# Fitting a minibinder to a helical face of an NTF2 family protein

How do you grip a surface made partly of glycine and alanine? This site, on a nuclear transport factor 2 family protein from a Gammaproteobacteria bacterium, mixes those small residues with methionine, phenylalanine and scattered charges. An 84-residue minibinder has to cover the nonpolar parts while accommodating the charged ones.

Target sequence: MTTNAKAIVEAAIAALNAGDGEAFMATLADDIAWQFFGSHRFAGTFTGKQALGEGLFAVVDATMIDGLKVEVRKIIADGDCVVVEAKGDARSKAGLDYNNDYCLVFEVTNGKISHAREYLDSELVTRVFGPA

Starting binder: MTREEAIEAMARAAERDDYAGAVVVFFRQFPGKDPDGEHARELYQAIADAVKEREPGKDLDAFFAETLRIGRKWDRINRRERER

All structures and binding changes here come from a computer model's assessment of each interface, not from measurement.

## The helical face and its charged rim

Binder V23 rests on target A58 and A62, and F27 on target E54 and A58. Binder I77 covers target G21, E22 and M25, while E81 meets M25 and pairs with K49. Do V23R, F27Y, I77A and E81Y together make binding more or less avid?

Prediction: Much less avid. The binder shifts, with R23 and Y27 both bonding to target E54. A77 hardly reaches the target, Y81 keeps only K49, and binder Y19 loses its contacts. The new bonds apparently cannot make up for the disturbed packing.

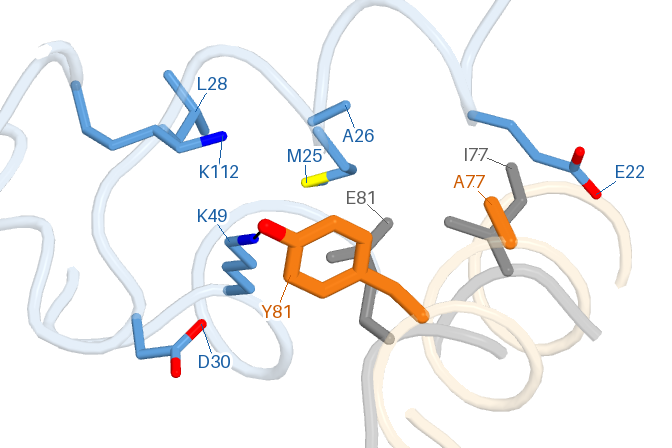
E81Y and I77A near target E22, M25 and K49, with old side chains gray, new ones orange and target residues blue. In every panel, a dashed line is a polar contact in that particular model; only those that persist from model to model count as bonds in the text.

Binder Y19 lies against target A62 and K93, A20 grazes V59, A62 and T63, and I77 covers the M25 patch. Claim: Y19E, A20V and I77L make a better binder. Agree or disagree?

Prediction: Disagree; it binds far worse. The model finds no reliable placement. Trading an aromatic ring for a charge may hurt, but the three edits cannot be separated.

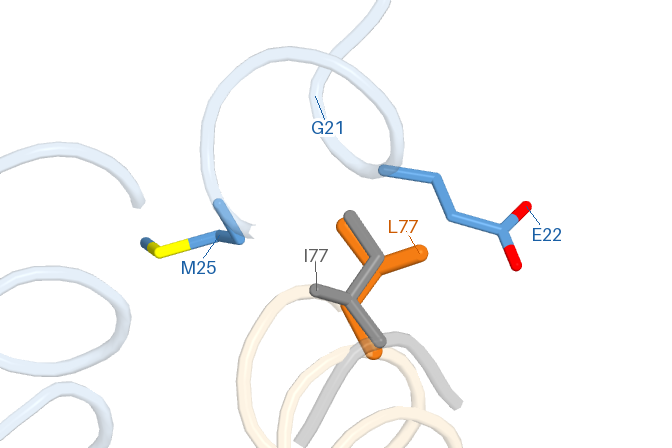
I77L beside target G21, E22 and M25.

Binder K73 forms a salt bridge with target D61. Is K73F bad news for binding?

Prediction: Yes, very bad news. F73 only brushes target G21, and binder I77 loses that contact. The ring probably gives up a useful charge pair without finding a surface to cover.

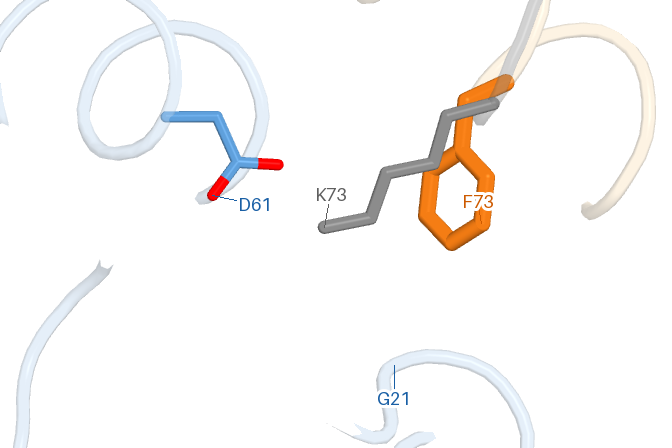
K73F with target G21 and D61.

Binder F27 sits against target E54 and A58. Does F27K raise or lower affinity?

Prediction: It lowers it sharply, leaving no dependable binding arrangement. Lysine could in principle pair with E54, but this position seems to need nonpolar packing more.

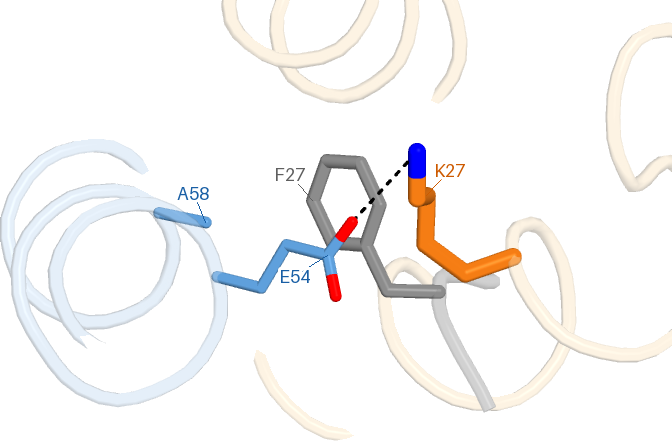
F27K beside target E54 and A58.

## The end of helix 4 and its neighbours

Binder N78 touches target Q50 and hydrogen-bonds to E54. Suppose we claim that N78L improves on the running best. Do you agree?

Prediction: Agree, it binds better. L78 spreads across target K49, Q50, G53 and E54. Glycine leaves room, and the long polar side chains have greasy stems, so covering them plausibly outweighs the lost hydrogen bond. N78L is carried forward.

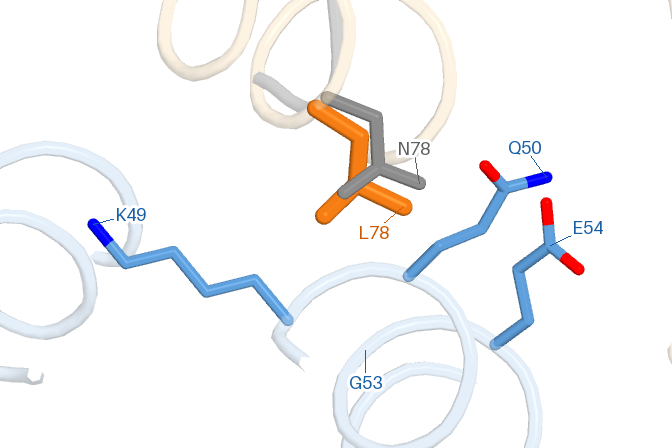
N78L among target K49, Q50, G53 and E54.

Binder L78 now occupies that patch, F27 touches target E54 and A58, and E66 pairs with target K93. Would F27Y, E66D and L78R spell trouble?

Prediction: Yes, serious trouble. No convincing complex emerges. A shorter acid may struggle to reach K93, and arginine puts a positive charge near K49, though neither effect is tested alone.

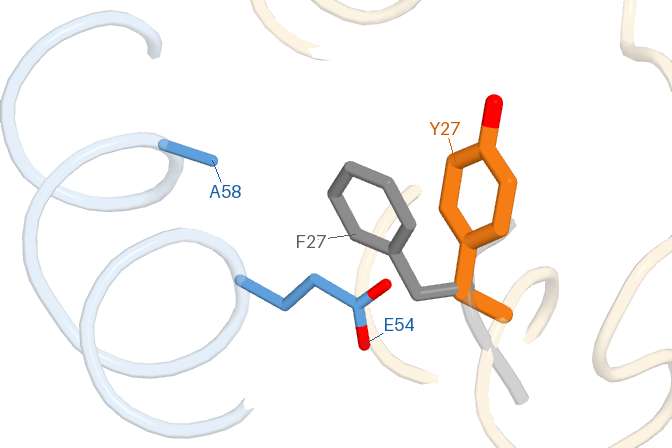
F27Y near target E54 and A58, with the variant laid onto the earlier design's pose.

Binder E81 leans on target M25 and forms a salt bridge with K49. Is E81M a tighter or looser binder?

Prediction: About the same. M81 touches both residues without the charge pair, suggesting that packing can stand in for this salt bridge. E81 stays.

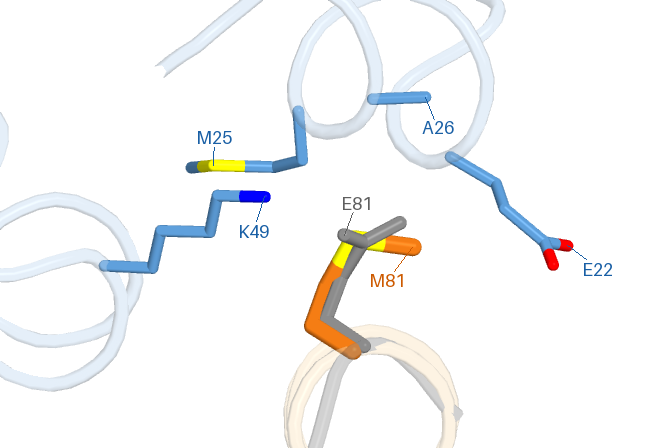
E81M near target E22, M25, A26 and K49.

Binder Y19 contacts target A62 and K93, and F27 contacts E54 and A58. Binder R80 and E81 pair with target E22 and K49. Claim: Y19I, F27M, R80Y and E81I improve binding. True or false?

Prediction: False; it binds worse. M27, Y80 and I81 keep their neighbours, but both salt bridges go, and target K93 loses its packing against binder positions 19 and 66. Since E81M is tolerated, the K49 bridge is an unlikely sole cause.

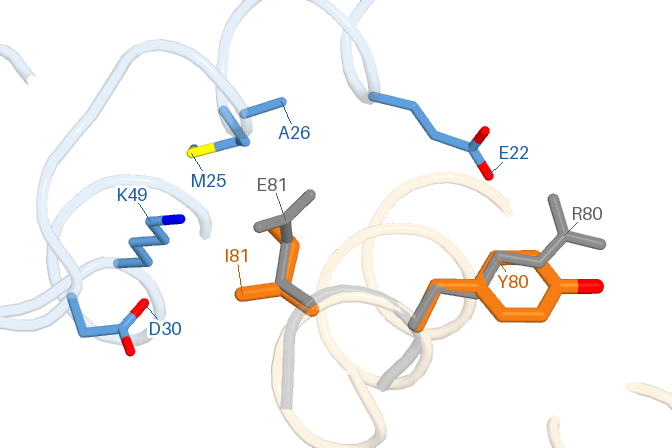
E81I and R80Y near target E22, M25 and K49.

Binder W74 spans target M25, G53, F57 and A58 and hydrogen-bonds to D61. Binder I77 also covers M25, and R80 pairs with target E22. Are W74I, I77Q and R80H unwelcome edits?

Prediction: Yes, binding suffers badly. Neither I74 nor Q77 reaches M25, the hydrogen bond to D61 disappears, and H80 touches E22 without a salt bridge. Uncovering the methionine is a plausible part of the cost.

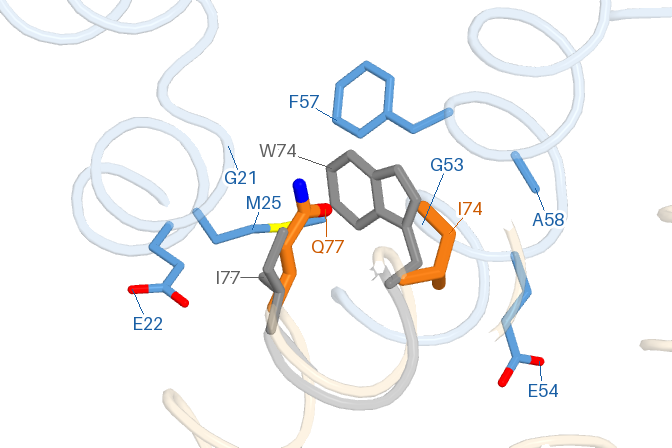
W74I and I77Q against target E22, M25, G53, F57 and A58.

## Around target A58 and A62

Binder A20 only just reaches target V59, A62 and T63. Does A20L strengthen or weaken the grip?

Prediction: Neither, to any real degree. L20 settles against target R41, V59 and F129, and it is unclear why these added contacts bring no gain. A20 stays.

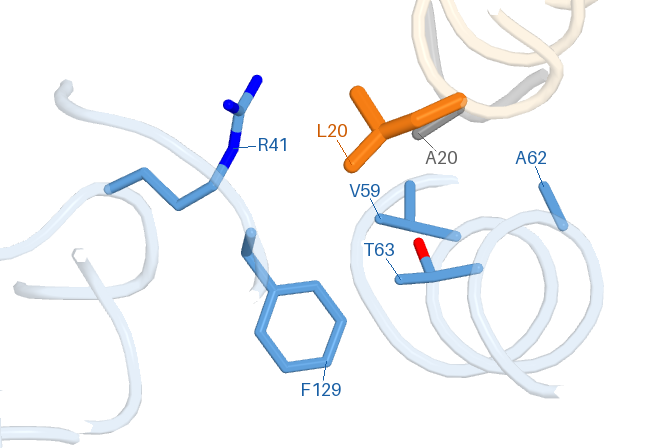
A20L among target R41, V59, A62, T63 and F129.

Binder I70 nestles against target A58, D61 and A62. The claim is that I70G binds better. Does it hold?

Prediction: No; it binds far worse. G70 scarcely meets A58, and binder I77 slips off target M25. Glycine likely leaves a gap over the alanines, and may also loosen the helix.

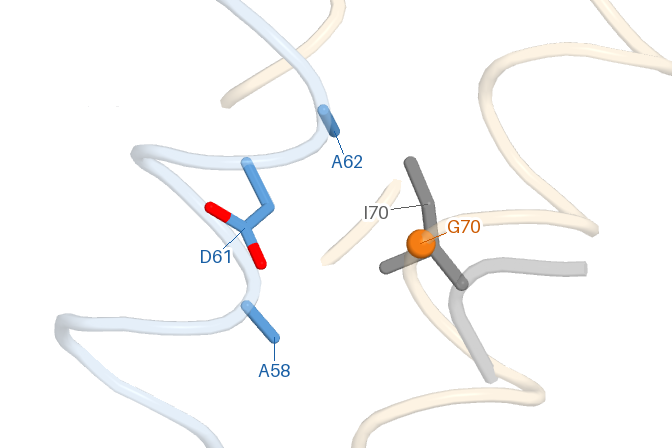
I70G opposite target A58, D61 and A62.

Binder F27 contacts target E54 and A58, while binder T67 and G71 have no lasting target contact. Do F27I, T67F and G71M harm binding?

Prediction: No, they help. I27 keeps E54, and the backbone of binder G32 gains a hydrogen bond to it. F67 and M71 stay off the target and may firm up the binder itself. No single edit can take the credit, and all three are carried forward.

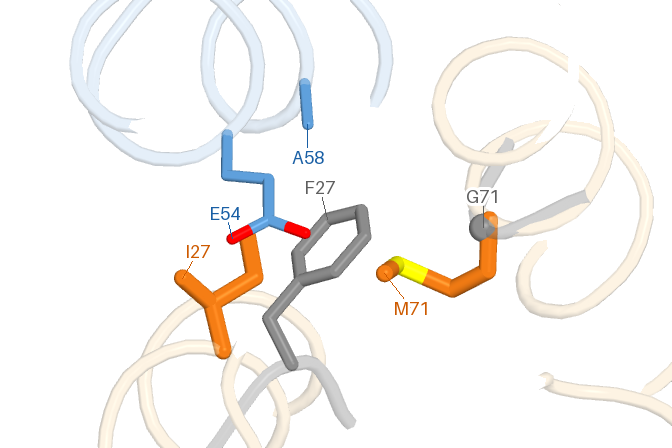
F27I and G71M near target E54 and A58.

Binder Y19 and E66 both meet target K93, with Y19 also on A62, and binder R82 skims target Q50. With Y19N, E66A and R82N, is binding more or less avid?

Prediction: Less avid. N19 makes only glancing contact with A62, while A66 and N82 make no consistent contact. Releasing K93 from both partners is a likely contributor.

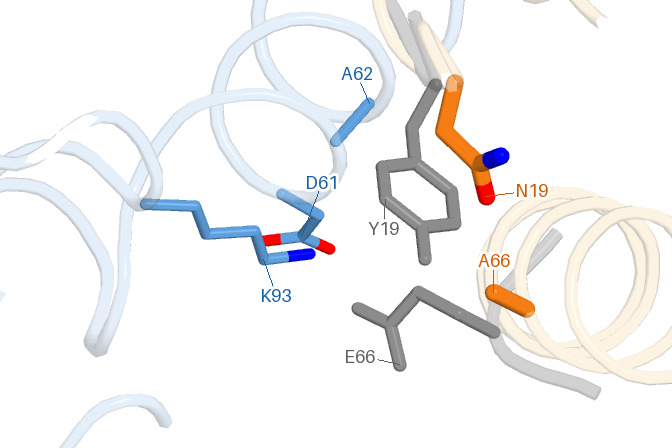
Y19N and E66A near target D61, A62 and K93.

## The binder's body and the interface edges

The binder's own A6, G21, A40 and A62 have no sustained contact with the target. Claim: A6V, G21A, A40G and A62P make a better binder. Agree or disagree?

Prediction: Agree, it binds better. The new residues also stay clear of the target, so contacts do not explain the gain; an effect on the fold is possible. All four join the running best.

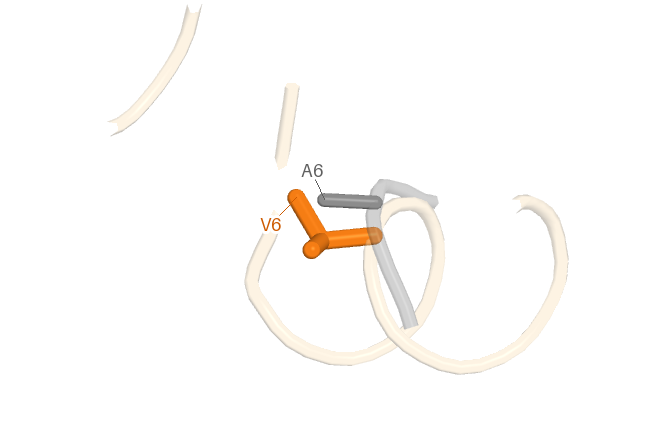
A6V, with no target residue close enough to be drawn.

Binder A20 grazes target V59, A62 and T63. Binder E66 and K73 pair with target K93 and D61, and L78 now rests on K49 and Q50. Are A20I, E66L, K73N and L78I bad news?

Prediction: Yes, very much so. The model cannot place this binder with confidence. Two salt-bridge partners go at once, and K73F already suggests that the lysine matters.

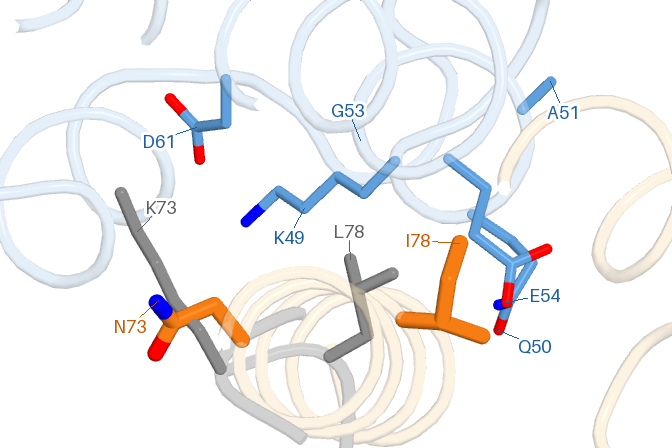
L78I and K73N near target K49, Q50, E54 and D61, with the variant laid onto the earlier design's pose.

Binder Y19 touches target A62 and K93, V23 touches A58 and A62, and I77 touches G21, E22 and M25. Do Y19L, V23F and I77L tighten or loosen binding?

Prediction: They loosen it greatly. F23 and L77 keep the same neighbours, but L19 misses K93 and binder E66 no longer packs against it. Staying nonpolar is apparently not enough; shape probably matters too.

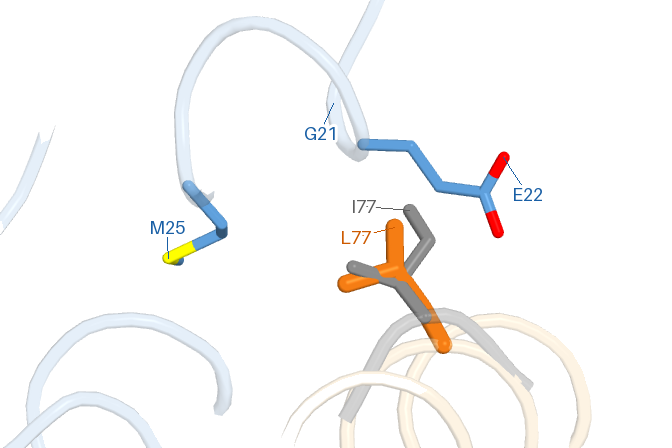
I77L against target G21, E22 and M25.

## What this target wants

The best design carries A6V, G21A, F27I, A40G, A62P, T67F, G71M and N78L. It is predicted to bind far better than the start, with a confidently modelled interface.

Final binder: MTREEVIEAMARAAERDDYAAAVVVFIRQFPGKDPDGEHGRELYQAIADAVKEREPGKDLDPFFAEFLRIMRKWDRILRRERER

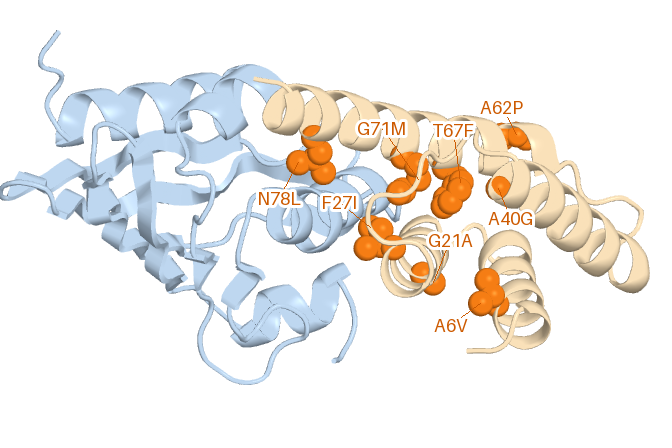
The final complex, with the target pale blue, the binder pale orange and side chains that differ from the start shown as orange spheres.

The predictions favor nonpolar packing from binder helices 2 and 4. Binder V23 and I70 cover the target's alanines, W74 and I77 cover M25, and I27 lies against E54. Single edits give the clearest support for keeping a substantial side chain at 70 and choosing leucine over asparagine at 78.

Around that core, they favor binder K73 opposite target D61. Evidence from combined edits also supports binder Y19 and E66 at target K93, and R80 at target E22. Position 81 accepts glutamate or methionine, and position 20 alanine or leucine.

Avoid lysine at 27, glycine at 70 and phenylalanine at 73, and be wary of edits that uncover target M25 or K93. Extra contacts need not improve predicted binding, while edits away from the interface can.